Redesigning a minibinder against a Vibrio histidine kinase

The surface this binder covers is almost entirely helical. It combines a greasy patch of isoleucine, methionine and leucine with a stretch of small side chains, and acidic and other polar residues lie around them. The target is a signal transduction histidine kinase from Vibrio, possibly just one domain of it, and the binder has 71 residues.

Target sequence: MHDPIHDLDAAEWIDETIIQQVIHDTDISIMPMLLTSYIEESQIRLQHIEKAIQLTDHAALEFELHTLGSASLALGNRHLSRCAREMERHCQKQQWNEATALYPKLVRIAHWSLIASQERLELGFEV

Starting binder: SRRRRRRDGDDDEEDRRKARKLAKVVMRIAGRNRDIDEDDVTRRLLALYDAGTMPFGAIVFFLADKLLPRR

Modelled complex:
Amino acid sequence: MHDPIHDLDAAEWIDETIIQQVIHDTDISIMPMLLTSYIEESQIRLQHIEKAIQLTDHAALEFELHTLGSASLALGNRHLSRCAREMERHCQKQQWNEATALYPKLVRIAHWSLIASQERLELGFEV
Amino acid sequence: SRRRRRRDGDDDEEDRRKARKLAKVVMRIAGRNRDIDEDDVTRRLLALYDAGTMPFGAIVFFLADKLLPRR
């Protein structure tokens, strides 16, 4: 299935430079657990975002987007971080319709970002 | 002998080592320009891990949530 959003810069679905910086700060043996947890927590956070939109819980939406934007950048998911931060910016300006309108895009970007993260995990860290 | 039972002590030291490394990840998420004490984050990670409520990976994101500035 072709998704045009998947054609975005391949290096930014998961940025290897950021991954190597994390490895440097920690060590390679931590990365499987860290990436596994990141993928699981991001999926849960996306569910929380959807629920916040459904319930019109603006404070929860803004908080979840802020956290997703920061966590995804730290793990090299640059496209996901950029989208979450765009949505968060609209929340900060109380532009709730604009934020909500971006949710379908966020879901698509998250789909490819977490697939890239899973593929990186499966590639392994033993070099 | 007590030295051969170091697997319990090795597990504790391994957990402390992991917590120190994972605290660096928490701080990457929360922002390096905040006045956040890495040793305090490490202690919080270990306390939550010892409480047995969640694995280390989940604790990273839980603590990052608590430390992220609200805008």

All structures and effects described here come from computation, and none from experiment. Each trial changes the binder and is compared with the parent sequence, the best design up to that point.

Trial 1. K18M/K66Q replaces a helix 1 lysine that grazes the target's I30 and M33, and a helix 3 lysine with no lasting contact. Predicted affinity is higher, and both changes enter the parent sequence. M18 settles against I30 while Q66 stays clear of the target. Methionine plausibly suits the greasy patch better than a charged side chain, though this trial cannot divide the credit.

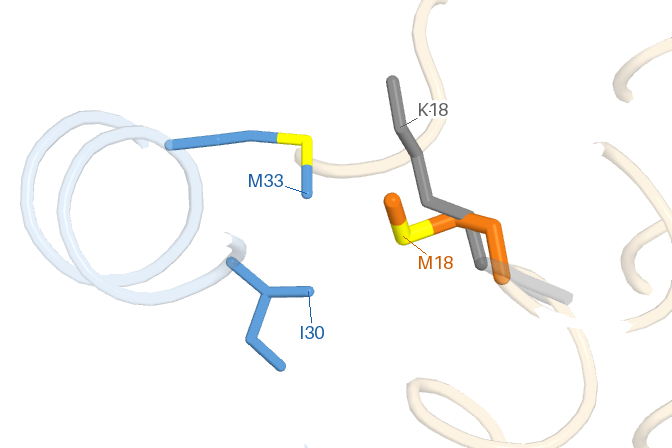
K18M beside target I30 and M33, with the old side chain gray, the new one orange and target residues blue. Here and below, any dashes link polar atoms that lie close in one sampled model; the text counts only contacts that most of the models share.

Trial 2. In D40E/V60A/A64P, only V60 starts out touching the target, lightly, at L34. The variant scores far below the parent sequence. None of the new residues makes contact, and the binder's F61 slips off target S37 and E41 and meets L75. Proline may distort helix 3, although the other changes could contribute.

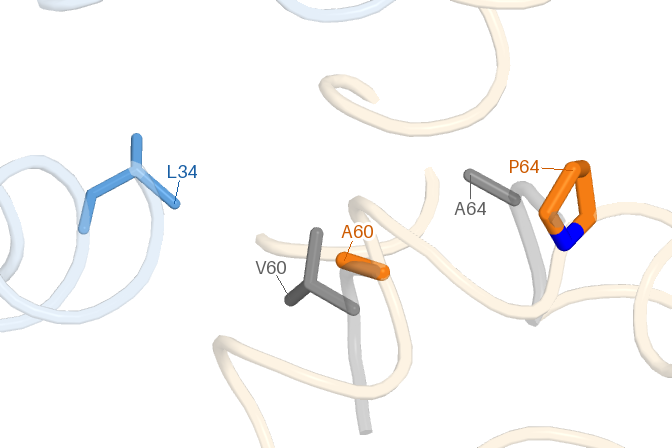
V60A and A64P, with target L34.

Trial 3. K21L/I29A/D65N alters three interface residues: K21 lies against target T26 and pairs with D27, I29 rests on S70 and A71, and D65 pairs with R45. The modelled interaction gets weaker. L21 adds target I30 and N65 hydrogen-bonds to T67, but both original salt bridges disappear and A29 only skims S70 and A74. Those losses may outweigh the gains, which include a bridge from binder R17 to target D27.

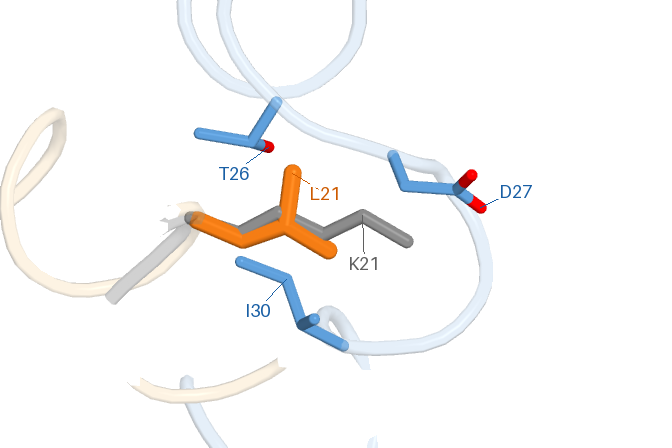
K21L with target T26, D27 and I30.

Trial 4. I29V takes one carbon from the isoleucine resting on target S70 and A71. Predicted affinity is much lower. Valine contacts A71 and A74 but loses S70, suggesting that these small target residues leave a space that needs isoleucine's full reach.

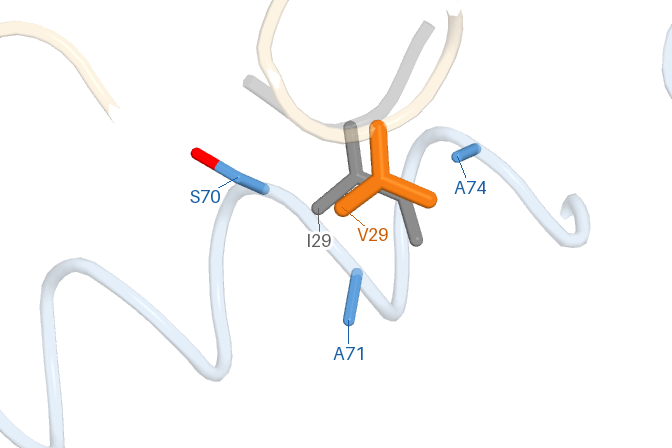
I29V with target S70, A71 and A74.

Trial 5. I29L/P69W/R71Y changes the same isoleucine and two tail residues: P69, which has no stable contact in the parent sequence, and R71, which brushes target Q92. The design underperforms badly in silico. L29 retains only target A71, W69 finds F63, and Y71 touches nothing consistently. Leucine's different branching may fit poorly, but the tail changes cloud that reading.

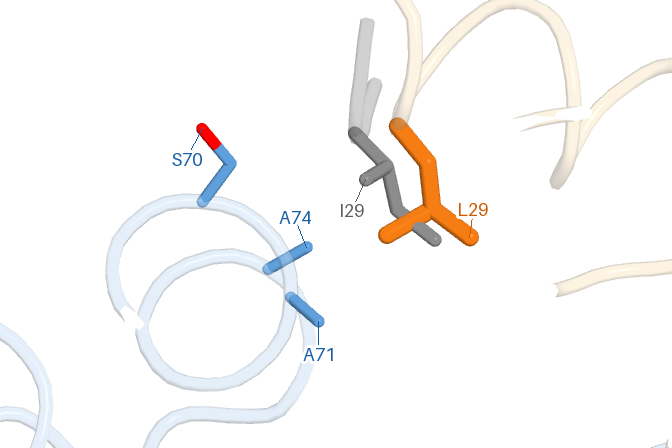
I29L with target S70, A71 and A74.

Trial 6. F61K swaps out the helix 3 ring nestled among target L34, S37, Y38, E41 and A71. The result scores far below the parent sequence, and the binder can no longer be placed reliably. Lysine probably cannot fill this partly hydrophobic pocket, and burying its charge would be costly.

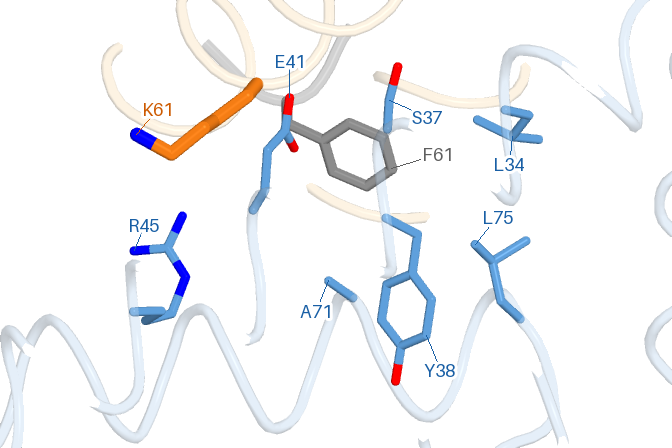
F61K with target L34, S37, Y38, E41, R45, A71 and L75.

Trial 7. M18K restores lysine in place of the methionine lying against target I30. Predicted affinity is lower. K18 contacts target M33 instead of I30. Because Q66 stays, this isolates a benefit of methionine, probably its nonpolar contact.

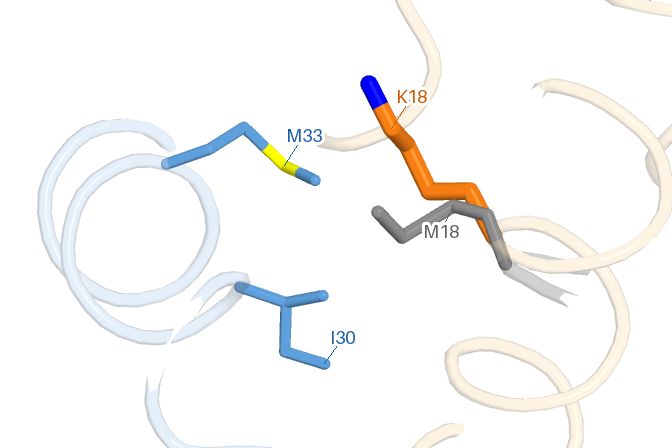
M18K with target I30 and M33.

Trial 8. G57L adds a side chain where helix 3 just skims target M33 and S37. The modelled interaction gets much weaker. Leucine touches M33, L34 and S37, but the binder's L22 and F56 lose M33, and its F61 loses L34. The added bulk seems to crowd out existing packing.

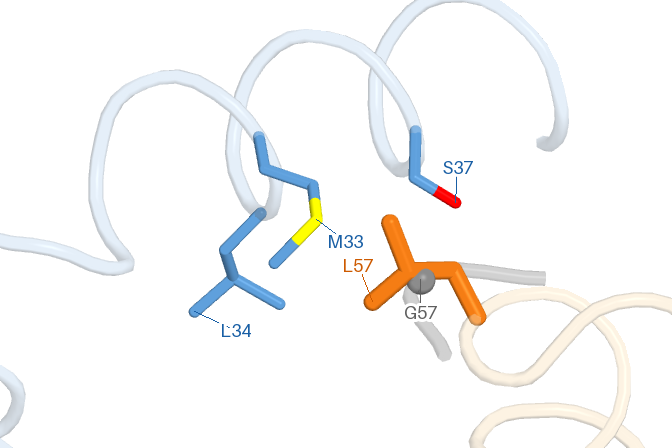
G57L with target M33, L34 and S37.

Trial 9. K21F/L22M/A58V changes the lysine at target T26 and D27, the leucine on I30 and M33, and an alanine at the edge of S37 and E41. The variant underperforms by a wide margin in silico. No trustworthy binding arrangement emerges, so contacts cannot show which change is responsible.

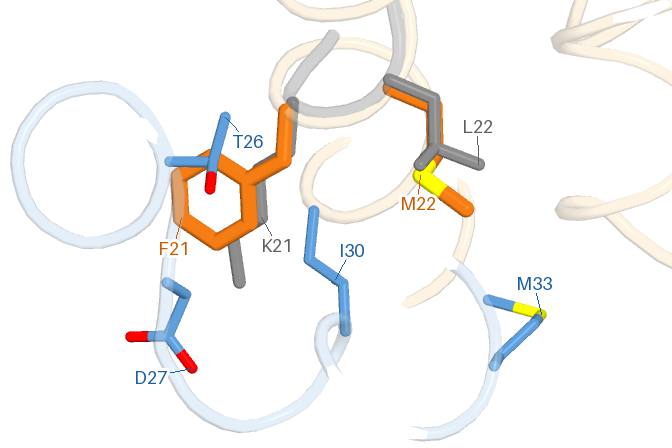
K21F and L22M with target T26, D27, I30 and M33.

Trial 10. R28A/L68Y/P69L alters an arginine that engages target Q21, V22 and D25, a leucine lying along H66, T67 and S70, and the neighbouring proline, which lacks a steady partner. Predicted affinity is about the same, and the parent sequence stays. A28 and L69 make no lasting contact, while Y68 leans on target F63 and H66. Either the arginine's salt bridge is worth little, or tyrosine makes up for it.

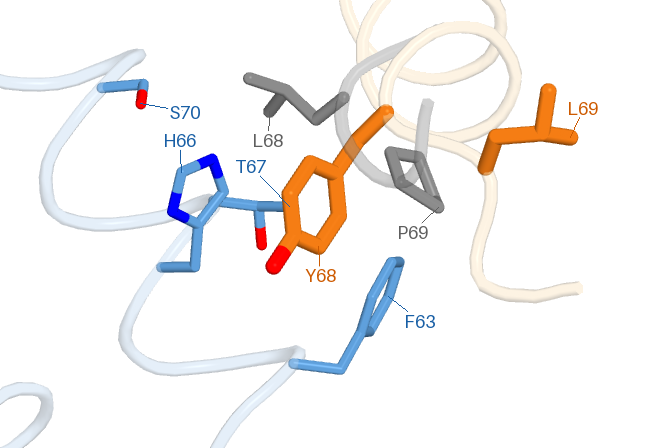
L68Y and P69L with target F63, H66, T67 and S70.

Trial 11. K21Y/V25L/F61V replaces the lysine paired with target D27, the valine against L34, and the phenylalanine in the pocket by Y38. The design scores far below the parent sequence, and its position on the target becomes uncertain. Losing the ring is a likely cause, given trial 6, but it is not isolated here.

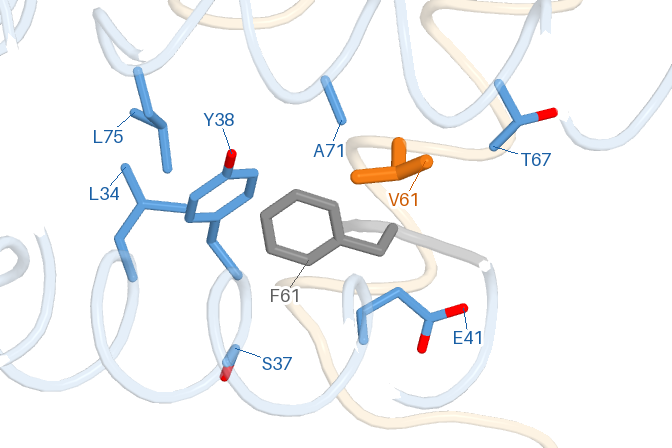
F61V with target L34, S37, Y38, E41, T67, A71 and L75.

Trial 12. K21H alone changes the lysine that lies against target T26 and pairs with D27. It outperforms the parent sequence in silico and is carried forward. H21 keeps both neighbours and adds I30, while the binder's R17 takes over the salt bridge to D27. Binder M18 also gains target M33, and K24 gains T26. Histidine seems to allow closer packing while another residue supplies the charge.

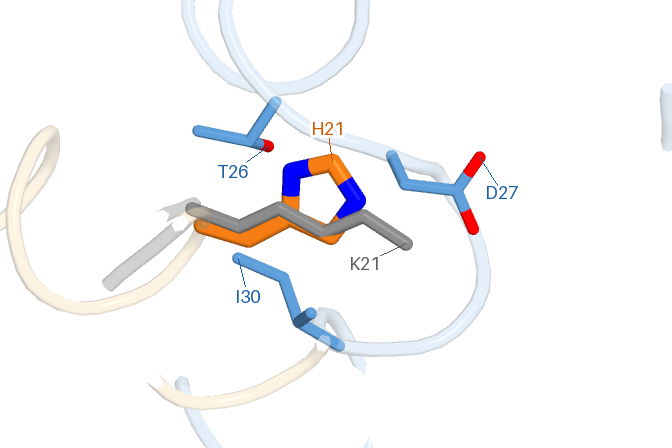
K21H with target T26, D27 and I30.

Trial 13. F56Y/A58L/L68H alters the ring on target M33, the alanine near S37 and E41, and the leucine along H66, T67 and S70. Predicted affinity is far lower. Y56 keeps M33, L58 meets E41, and H68 hydrogen-bonds to H66 but loses S70. Binder M18 leaves M33, and P69 loses a backbone hydrogen bond to H66. Several small disturbances may be adding up.

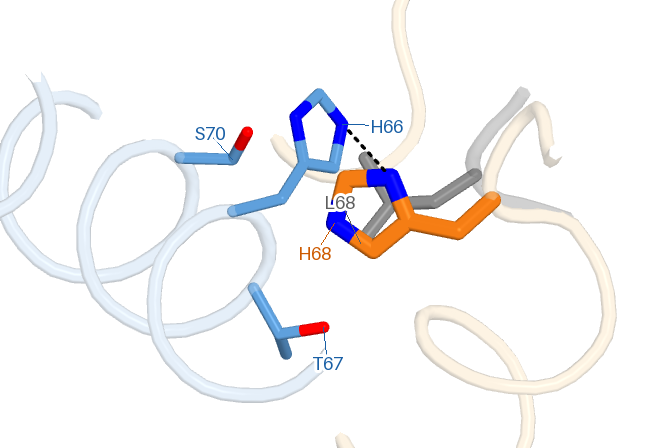
L68H with target H66, T67 and S70.

Trial 14. D10E/H21L/D65R changes an aspartate away from the interface, the histidine on target T26, D27 and I30, and the aspartate paired with R45. The modelled interaction gets stronger, and all three changes join the parent sequence. E10 remains out of contact and L21 keeps histidine's neighbours. R65 lies against target F63 and T67, hydrogen-bonds to T67 and forms a salt bridge with E64. These gains may outweigh its like charge near R45, though leucine could also be helping.

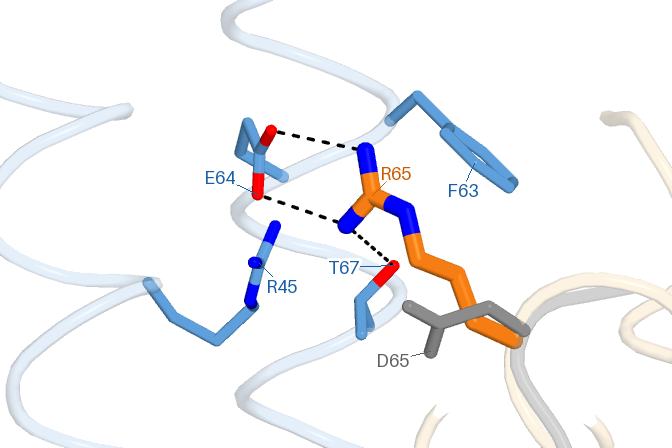
D65R with target R45, F63, E64 and T67.

Trial 15. A51E puts a charge on helix 2, at a position that does not touch the target. The variant scores level with the parent sequence and is not kept. E51 makes no contact either, which likely explains the tie. Elsewhere, binder R28 gains a hydrogen bond to target Q21 and R17 loses its bridge to D27.

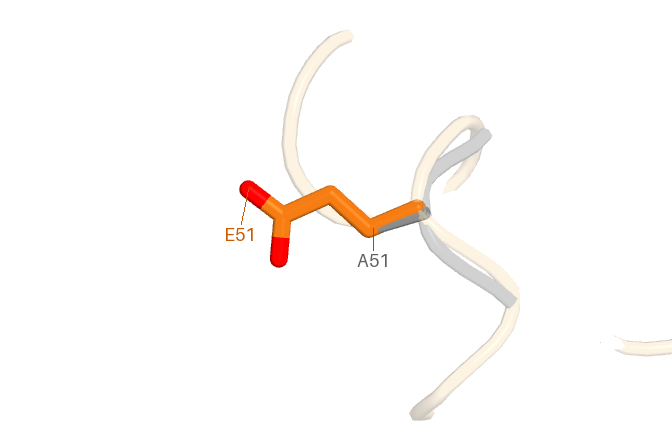
A51E, with no target residue close enough to draw.

Trial 16. A58D/F61L changes the alanine grazing target S37 and the ring in the pocket by Y38. Predicted affinity is much lower. D58 hydrogen-bonds to S37 but sits near the like-charged target E40, and L61 keeps only E41 of the ring's partners. Charge repulsion and an underfilled pocket could both be at work.

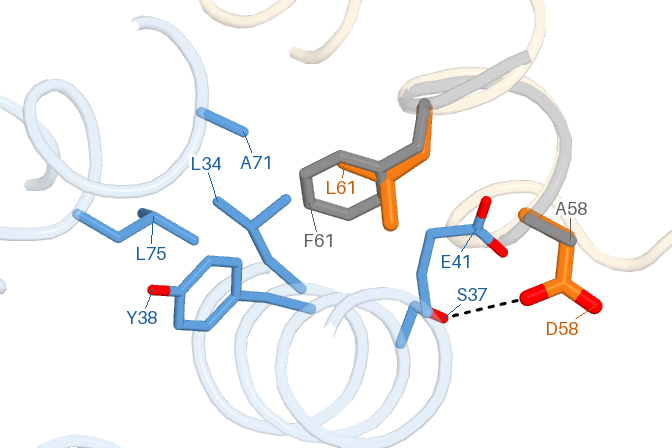
F61L and A58D with target L34, S37, Y38, E41, A71 and L75.

Trial 17. R6F replaces an arginine in the binder's opening loop that has no regular contact with the target. The modelled interaction is essentially unchanged, so the parent sequence stands. Phenylalanine also finds no partner, probably because it is too far from the interface.

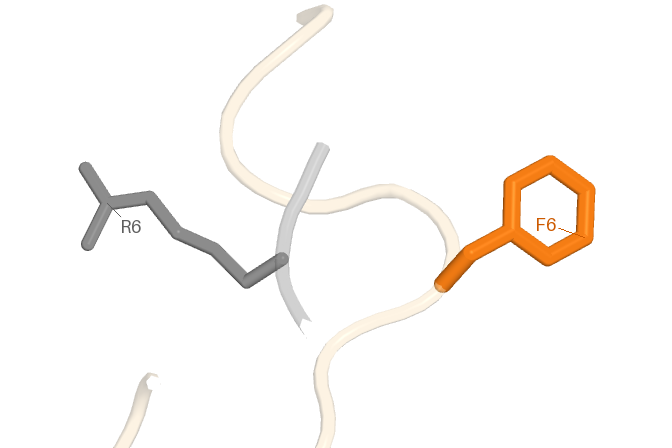
R6F, with the old binder overlaid on the new pose and no target residue close enough to draw.

Trial 18. I29G removes the side chain resting on target S70 and A71. The variant falls far below the parent sequence in silico. Glycine only brushes S70, and binder F56 loses target M33. An empty space and a more flexible helix are both plausible costs.

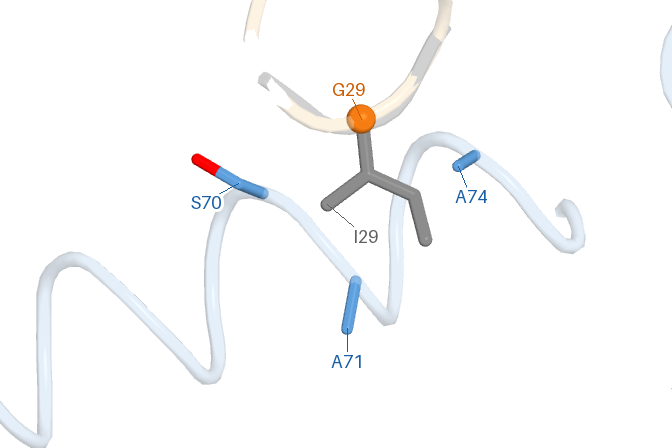
I29G with target S70, A71 and A74.

The best design overall comes from trial 14 and carries D10E/K18M/K21L/D65R/K66Q relative to the start. Its predicted affinity is much higher than the starting binder's, and its interface is modelled with confidence.

Final binder: SRRRRRRDGEDDEEDRRMARLLAKVVMRIAGRNRDIDEDDVTRRLLALYDAGTMPFGAIVFFLARQLLPRR

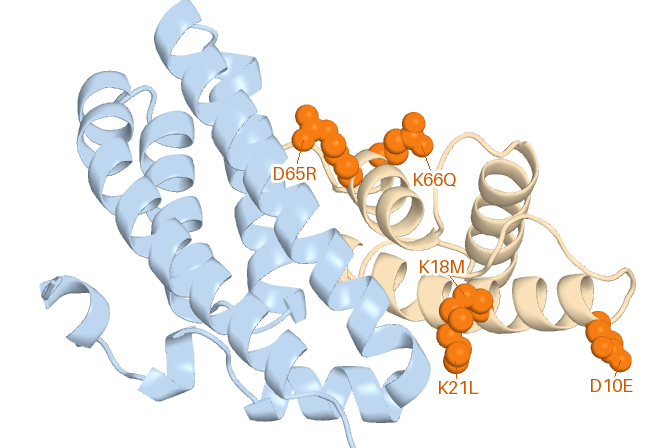
The final complex, with the target pale blue, the binder pale orange and side chains that differ from the start as orange spheres.

The predictions favor a binder anchored by closely fitting hydrophobic side chains. Position 61 wants phenylalanine in the target's pocket around L34, Y38 and A71, and position 29 wants isoleucine against S70 and A71. Every variant that replaces either one scores lower. Methionine at binder position 18 and leucine or histidine at 21 suit the patch around target I30, with binder L22, V25 and F56 extending the cover to M33 and L34.

At the edges, the best design pairs binder R17 with target D27 and binder R65 with target E64 and T67, although neither arginine is tested alone. The predictions argue against bulk at binder position 57 and against lysine at 18 or 61. Less certainly, they disfavor proline within helix 3 and acid near target E40. The changes at distant binder positions 6 and 51 bring no predicted gain.